The target is peptide methionine sulfoxide reductase MsrB.

Target sequence: MSRDEPRFDPERDEEWRSRLTPLQYHVTREGGTERPGTGSLNMEDRDGDYFCICCGNLLFTSQMKYDSGCGWPAFHTEHPEAGIRRLEDTSHGMVRVEVRCKDCDAHLGHVFDDGPLSLGGERYCINSASLDFVPEASQ

Starting nanobody, numbered sequentially along the chain: QVQLVESGGGLVQSGDSLRLSCTASGRDISTYDDGWYRQAPGKRRELVADITVGGSTNYADSVKGRFTISRDNTKDTVYLQMNSLKPEDTAVYYCNADNVITERSYWGKGTQVTVSS

Backbone model:
């Protein structure tokens, strides 16, 4: 917990407020969680890449996505260059591990240790509203 | 294992009321947000209403003023009172329970609501 706190940048924040939907802003900039089952990427199964909606950092690929049976997109690992930050979160009286984009500090979701053991045992539980999916076929 | 069982669906006429029930079992009620979702054929599943562990409620714009979510903690049952039903409310309605700590979500199998004009 010795990392610097992310700094508020009014110019970047103004751009985000003008471009992001209210839900995207709430999730990424205010630490919100989208309601389960409502995210557009929950059932997304096409080949492609998942970028941070705020800054375009490559976070996950479709090969890292798996069906966890839950109401949010789940990934078993991050892209090797993603550099996703992990932070302690005690907001519900329990210790959880929040994950954020390294470049813009967007809230992405949480990582848990109940993922598939054959794939490393982790579950990145990620809000659809924090991601921009680009299908391989559209490239 | 968390289990959710919906009941109360059926065929009704436009303007009628209907009350859906969702009985939960196998859970500590104090760690869950509960909700009602619906899915019409060819459409995405959408949030209709939710109620937080603390009792705060939220509604989709399309149902505000017509639908009411409530919860009976002694029966671990979540209700959706649906008044002034319209044909566009026709869908399968799903009960959802979301563990606010583990971010695991559980779903019922759904109950059909059909509103004839």
């Amino acid at each position: 917990m010795s990392r610097d706190e992310p700094r508020f940048d009014p110019e970047r924040d103004e751009e985000w407020r003008s471009r992001l939907t209210p839900l995207q802003y709430h999730v990424t900039r205010e630490g919100g969680t989208e309601r389960p089952g409502t995210g557009s990427l929950n059932m997304e199964d096409r080949d492609g890449d998942y970028f941070c909606i705020c800054c375009g950092n490559l976070l996950f690929t479709s090969q890292m996505k798996y069906d966890s049976g839950c109401g949010w997109p789940a990934f078993h690992t991050e892209h090797p260059e993603a550099g996703i930050r992990r932070l302690e979160d005690t907001s519900h009286g329990m210790v959880r591990v929040e994950v954020r984009c390294k470049d813009c500090d967007a809230h992405l979701g949480h990582v848990f240790d109940d993922g598939p053991l054959s794939l490393g045992g982790e579950r990145y539980c990620i809000n659809s509203a924090s991601l921009d999916f680009v299908p391989e076929a559209s490239q | 294992q968390v289990q959710l069982v919906e009941s109360g669906g059926g065929l009704v006429q436009s303007g009628d009321s209907l009350r859906l029930s969702c009985t939960a079992s196998g859970r500590d009620i104090s760690t869950y947000d509960d909700g009602w979702y619906r899915q019409a054929p060819g459409k995405r599943r959408e949030l209709v209403a939710d109620i937080t562990v603390g009792g705060s409620t939220n509604y989709a714009d399309s149902v505000k003023g017509r639908f009411t979510i409530s919860r009976d903690n002694t029966k671990d049952t979540v209700y959706l009172q649906m008044n002034s039903l319209k044909p566009e409310d026709t869908a399968v309605y799903y009960c959802n329970a979301d563990n606010v700590i583990t971010e695991r979500s559980y779903w019922g199998k759904g109950t059909q609501v059909t509103v004839s004009s």

Every structure and outcome here comes from computer prediction, and none has been measured in an experiment.

What do E103I and R104N, in the binder's CDR3 loop, do to the starting design?

Result: They are predicted to weaken binding. Two charged side chains become neutral, but neither design settles into a reliable position on the target, so no contact explains the loss.

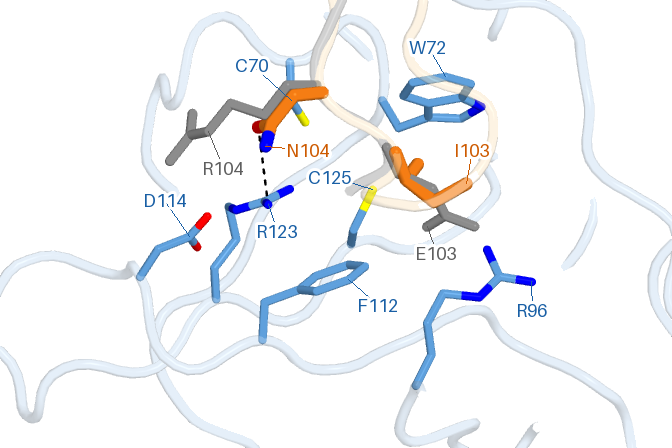
Binder mutations E103I and R104N near target W72, R96, D114 and R123, with old side chains gray, new ones orange and target residues blue. The close-ups each come from a single predicted structure, whose polar contacts are dashed; the text counts only contacts that most of the models share.

How does the starting design respond to T102M, E103M and S105L?

Result: Predicted binding is essentially unchanged. CDR3 becomes more hydrophobic, yet its placement stays uncertain, and the mutations are not kept.

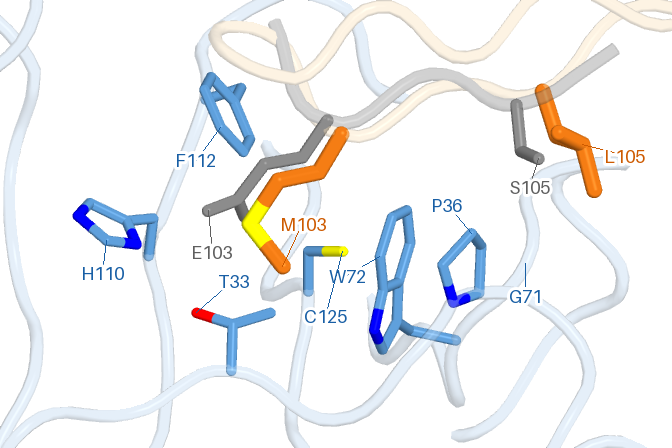
Binder mutations E103M and S105L near target P36, W72, H110 and F112.

What if the starting design takes E103D and R104Y?

Result: This is a predicted loss. The acid is shortened and its positive neighbor becomes aromatic, with no dependable binding geometry to show which matters.

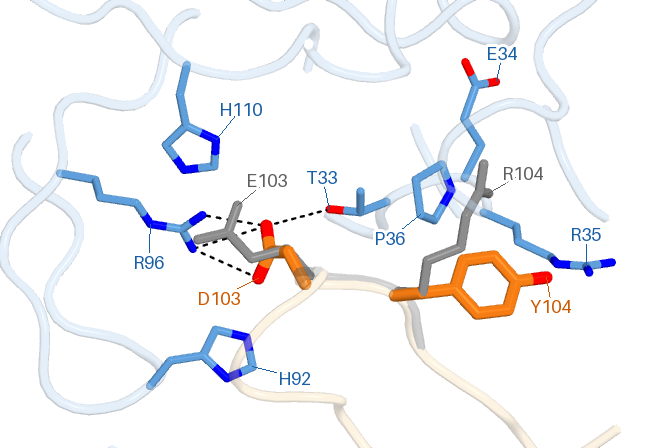
Binder mutations E103D and R104Y near target R35, P36, R96 and H110, with the old binder overlaid on the new pose.

How do E103R and R104F fare at the same positions?

Result: The pair is predicted to destabilize the complex. It reverses one charge and removes the other, and again the contacts are too uncertain to interpret.

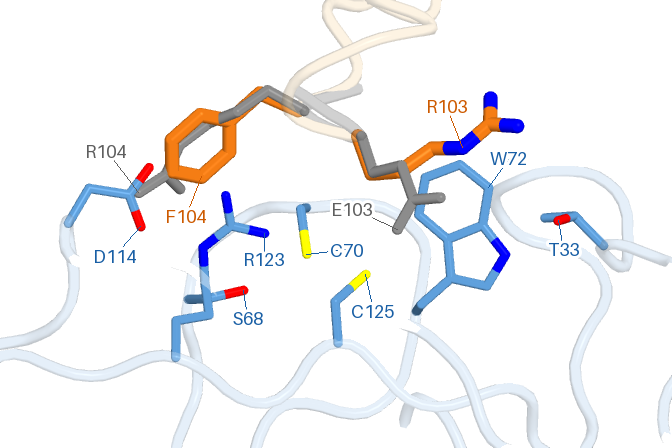
Binder mutations E103R and R104F near target C70, W72, D114 and R123.

What happens with I101M and R104I, also in CDR3?

Result: Predicted binding stays about level. The nanobody still has no well-defined placement, and the starting sequence remains the best design so far.

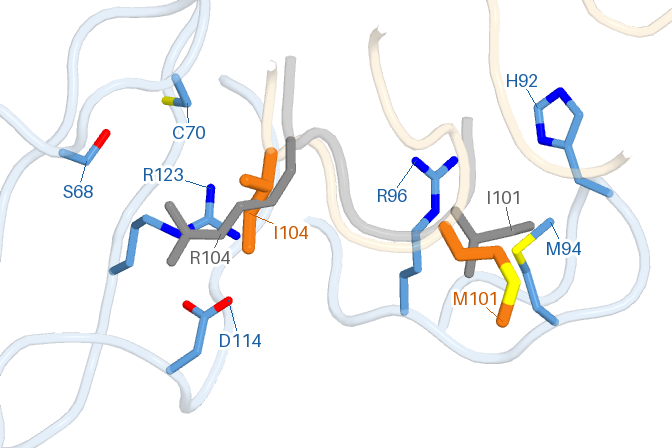
Binder mutations I101M and R104I near target M94, R96, D114 and R123.

What comes of pairing D50Y in CDR2 with V100I in CDR3?

Result: Predicted binding is improved, and this candidate becomes the best design so far. A defined interface appears, with binder Y50 resting against target R35 and the backbone of binder I100 hydrogen-bonding to target R96. An aromatic ring offers arginine a broad, flat surface, which may help anchor the nanobody, though either mutation could be responsible.

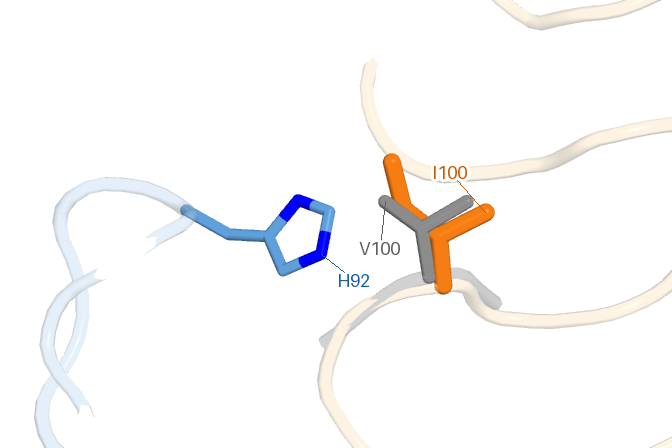
Binder mutation V100I near target H92.

With those in place, what do N58E in CDR2 and S105T in CDR3 do?

Result: They are predicted to strengthen binding, and both carry forward. Binder N58 has no consistent partner, whereas E58 forms a salt bridge with target R35, as binder D33 loses its own bridge to that arginine. Binder S105 only grazes the target, but T105 lies against target P36 and W72 and hydrogen-bonds to the backbone of G71. Binder L47 and Y50 also gain contacts with target T38 and P36, respectively. A closer fit along these target loops plausibly explains the joint gain.

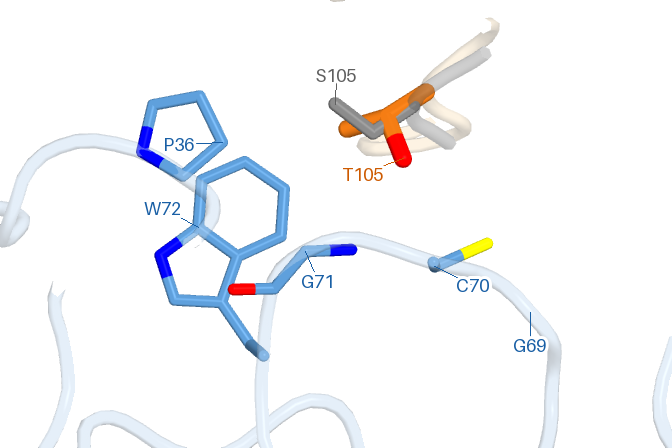
Binder mutation S105T near target P36, G71 and W72.

What follows when the best design so far receives Y50P, E103S and R104H?

Result: The predicted loss is large, and the candidate is dropped. Beforehand, binder Y50 covers target R35 and P36. Binder E103 sits among target W72, H110, F112 and C125, forming a salt bridge with R96 and hydrogen bonds with H110 and R123. Binder R104 pairs with target D114. With all three replaced, the nanobody can no longer be placed reliably, and the blame cannot be divided.

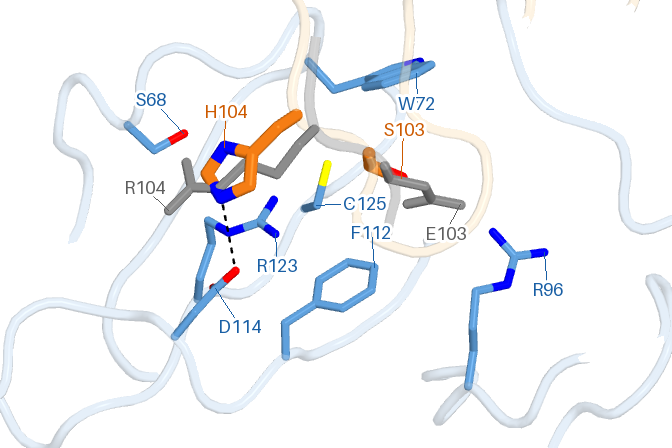
Binder mutations E103S and R104H near target W72, R96, D114 and R123.

How about T52I in CDR2, with T102A and R104H in CDR3?

Result: Predicted binding is sharply reduced. The defined interface dissolves again. Binder T52 only brushes target R35, and T102 bonds to target R123 through its backbone, which alanine also has. That makes R104H a likely suspect, since a shorter, mostly neutral histidine is a poor substitute in the salt bridge to target D114.

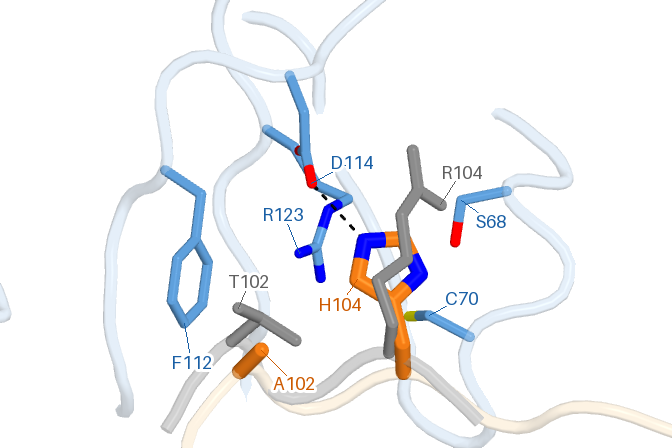
Binder mutations T102A and R104H near target S68, D114 and R123.

What is the effect of two aspartates, Y50D and R104D?

Result: They are predicted to destabilize the complex greatly. No trustworthy arrangement remains. The binder loses its ring against target R35 and P36, and puts a negative charge where R104 pairs with the negative target D114. Target R123 is also close and could welcome an acid, but that evidently does not rescue this combination.

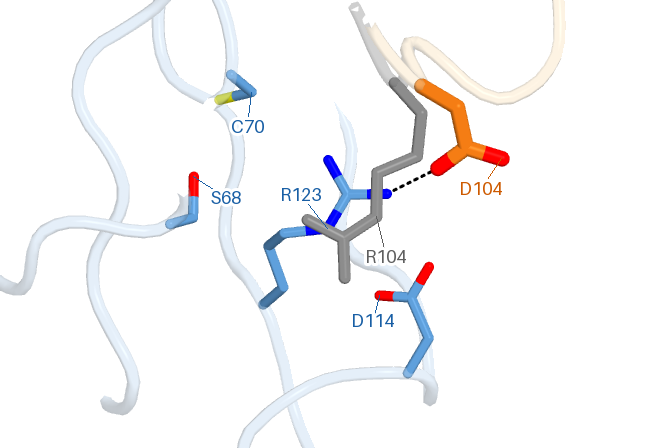
Binder mutation R104D near target C70, D114 and R123.

Where do Y50I in CDR2 and N96F at the base of CDR3 lead?

Result: Predicted binding is much weaker. Binder I50 still meets target R35 but no longer P36, while binder F96 skims P36 just as the asparagine does. Other contacts shift: binder L47 leaves target R35, T105 trades target W72 for C70, and Y37 picks up target G37. Hydrophobicity alone may not replace the tyrosine's shape, although N96F could also disturb the fit.

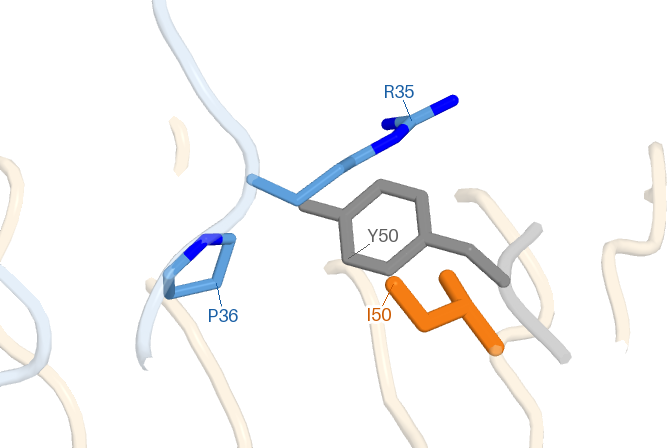
Binder mutation Y50I near target R35 and P36.

What do D98L, I101E and T105L do together in CDR3?

Result: This is a predicted gain, and the candidate becomes the best design so far. Binder D98 touches target P36 and W72, while L98 touches only W72, a ring better suited to leucine than to a charge. Binder L105 gives up threonine's hydrogen bond and rests on target P36 and C70.

Of isoleucine's contacts with target H92, M94 and R96, binder E101 keeps only M94, which binder I100 now reaches too. Binder E103 and R104 lose touch with target C125 and C70, respectively. Better-matched nonpolar surfaces may outweigh these losses, but no mutation is tested alone.

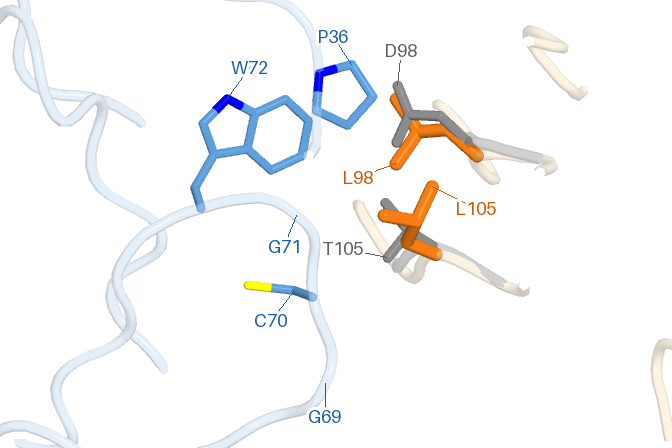
Binder mutations D98L and T105L near target P36, C70 and W72.

From this design, what happens with L98I, E101Q and R104T?

Result: The trio is predicted to weaken binding substantially. Binder I98 keeps target W72 and adds P36, Q101 stays against target M94, and E103 exchanges its packing against target H110 for C125. The clearest change is that binder T104 hardly reaches target D114 or R123. Losing the D114 salt bridge probably costs more than is gained by easing the repulsion from R123.

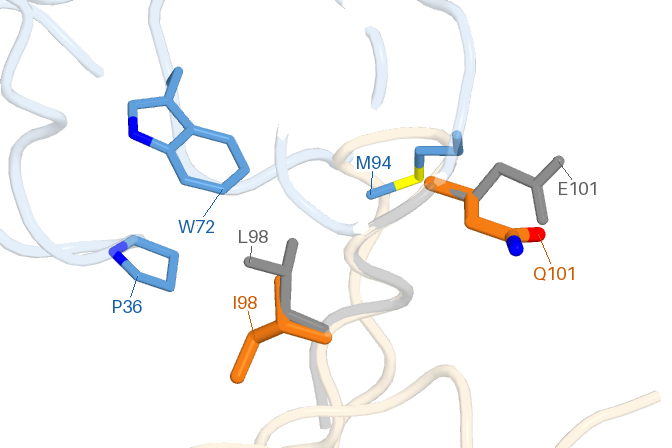
Binder mutations L98I and E101Q near target P36, W72 and M94.

How does the best design so far take I100T and E103P?

Result: A large predicted loss follows. Binder T100 holds neither of isoleucine's contacts, with target M94 and R96. Binder P103 still lies against target W72 and F112, but with no carboxylate or backbone NH, it loses the links to target R96, H110 and R123. A new backbone hydrogen bond between binder L105 and target G69 does not compensate.

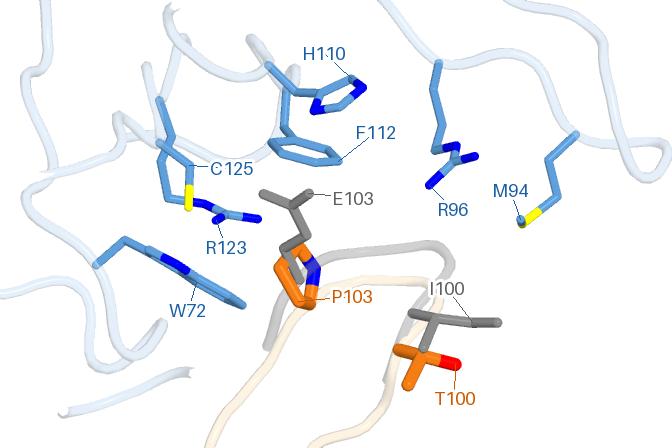
Binder mutations I100T and E103P near target W72, M94, R96, H110 and R123.

What about L98F and E101D?

Result: Predicted binding is greatly reduced. Binder F98 touches target P36 as well as W72, and D101 still meets target M94, although binder I100 slips off that methionine. These modest changes do not readily explain so large a drop.

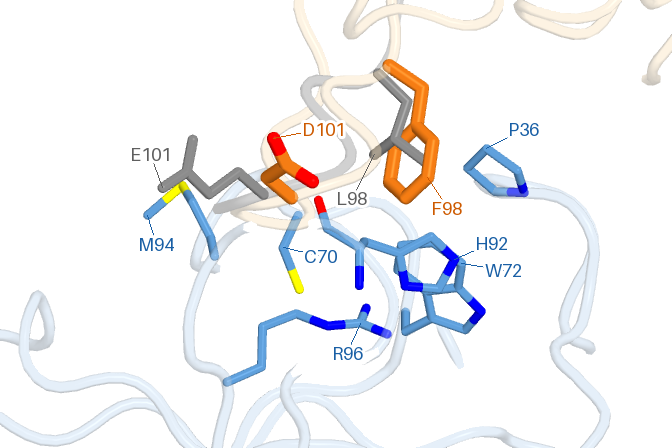
Binder mutations L98F and E101D near target P36, W72 and M94.

How do L98P and R104Y compare with the best design so far?

Result: They are predicted to destabilize the complex markedly. Binder P98 touches target P36 instead of W72, and Y104 leans on target R123 with no salt bridge to D114. Binder E103 gains target C125 but loses its backbone hydrogen bond to R123. Proline may distort the loop just as the charge pairing disappears.

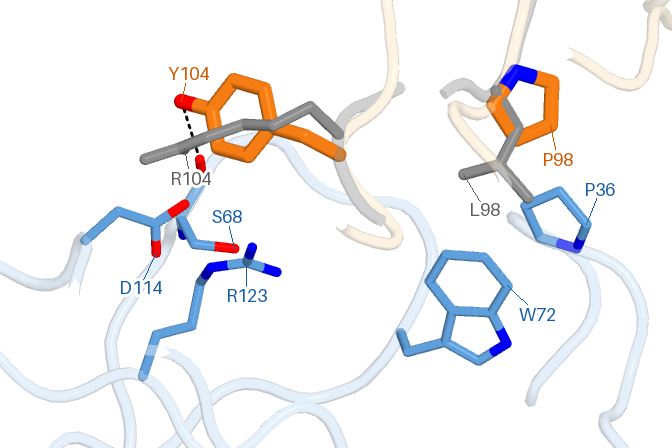
Binder mutations L98P and R104Y near target P36, W72, D114 and R123.

What changes with L98S and E103I?

Result: Predicted binding falls steeply. The small, polar binder S98 makes only glancing contact with target P36 and W72. Binder I103 keeps glutamate's packing and backbone bond, even adding target C125, but cannot form the salt bridge to R96 or the hydrogen bond to H110. Filling this site seems insufficient without its polar interactions, though L98S may share the cost.

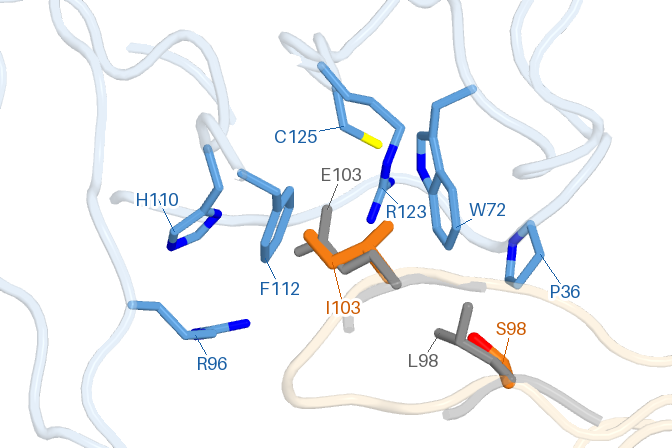
Binder mutations L98S and E103I near target W72, R96, H110 and F112.

And what do I100G and E103D do?

Result: The pair is predicted to weaken binding, though less drastically. Binder G100 scarcely contacts target M94 and R96, while binder R104 moves against target R123. Binder D103 keeps target W72, F112 and the R96 salt bridge, but loses H110 and the backbone bond to R123. Retaining the charge may soften the loss, with glutamate's extra length apparently needed to reach H110.

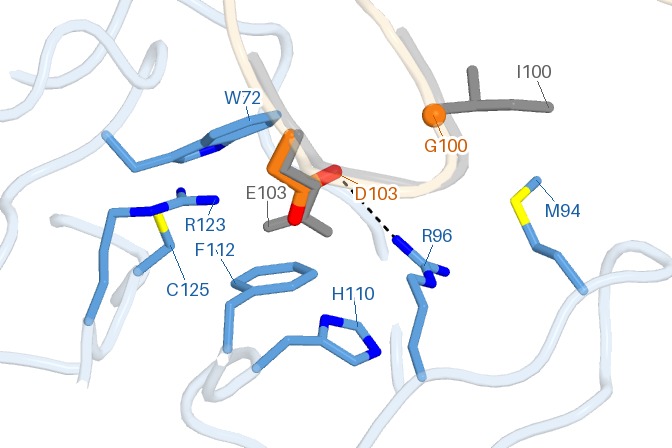
Binder mutations I100G and E103D near target M94, R96, H110 and R123.

The best design overall carries D50Y, N58E, D98L, V100I, I101E and S105L. Its predicted binding is far better than the starting nanobody's, and its interface is modelled with moderate confidence.

Final sequence: QVQLVESGGGLVQSGDSLRLSCTASGRDISTYDDGWYRQAPGKRRELVAYITVGGSTEYADSVKGRFTISRDNTKDTVYLQMNSLKPEDTAVYYCNALNIETERLYWGKGTQVTVSS

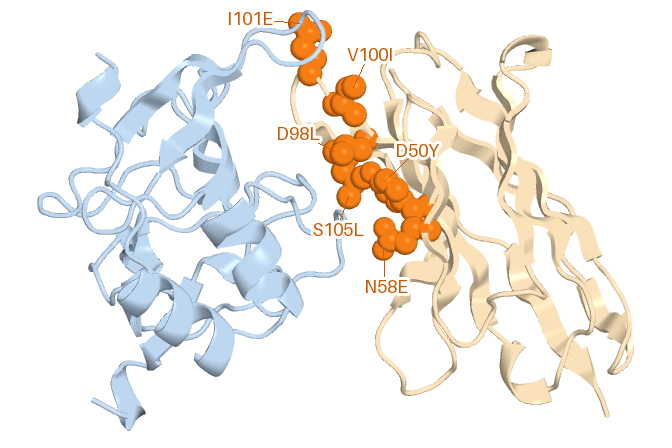
The whole final complex, with the target pale blue, the binder pale orange and side chains that differ from the start as orange spheres.

Against MsrB, the predictions favor a CDR3 with two well-placed charges. Binder 103 suits a glutamate, which lies among target W72, H110 and F112 while bonding to R96 and H110. Binder 104 suits an arginine that pairs with target D114. Around them, the favored side chains are leucine at 98 against target W72, isoleucine at 100 and glutamate at 101 against target M94, and leucine at 105 against target P36 and C70. The backbone at 100 bonds to target R96, and at 102 and 103 to target R123.

The target loop around R35 and P36 provides a second anchor. There the predictions favor tyrosine at binder 50 and glutamate at 58, supported by framework residues Y37 and L47.

They disfavor replacing the ring at 50, removing the charge at 103 or 104, shrinking 100, and introducing proline at 50, 98 or 103. Every candidate that replaces L98 also shows a predicted loss, even with another hydrophobic residue. Because the mutations always come in groups, each single-position preference remains an inference.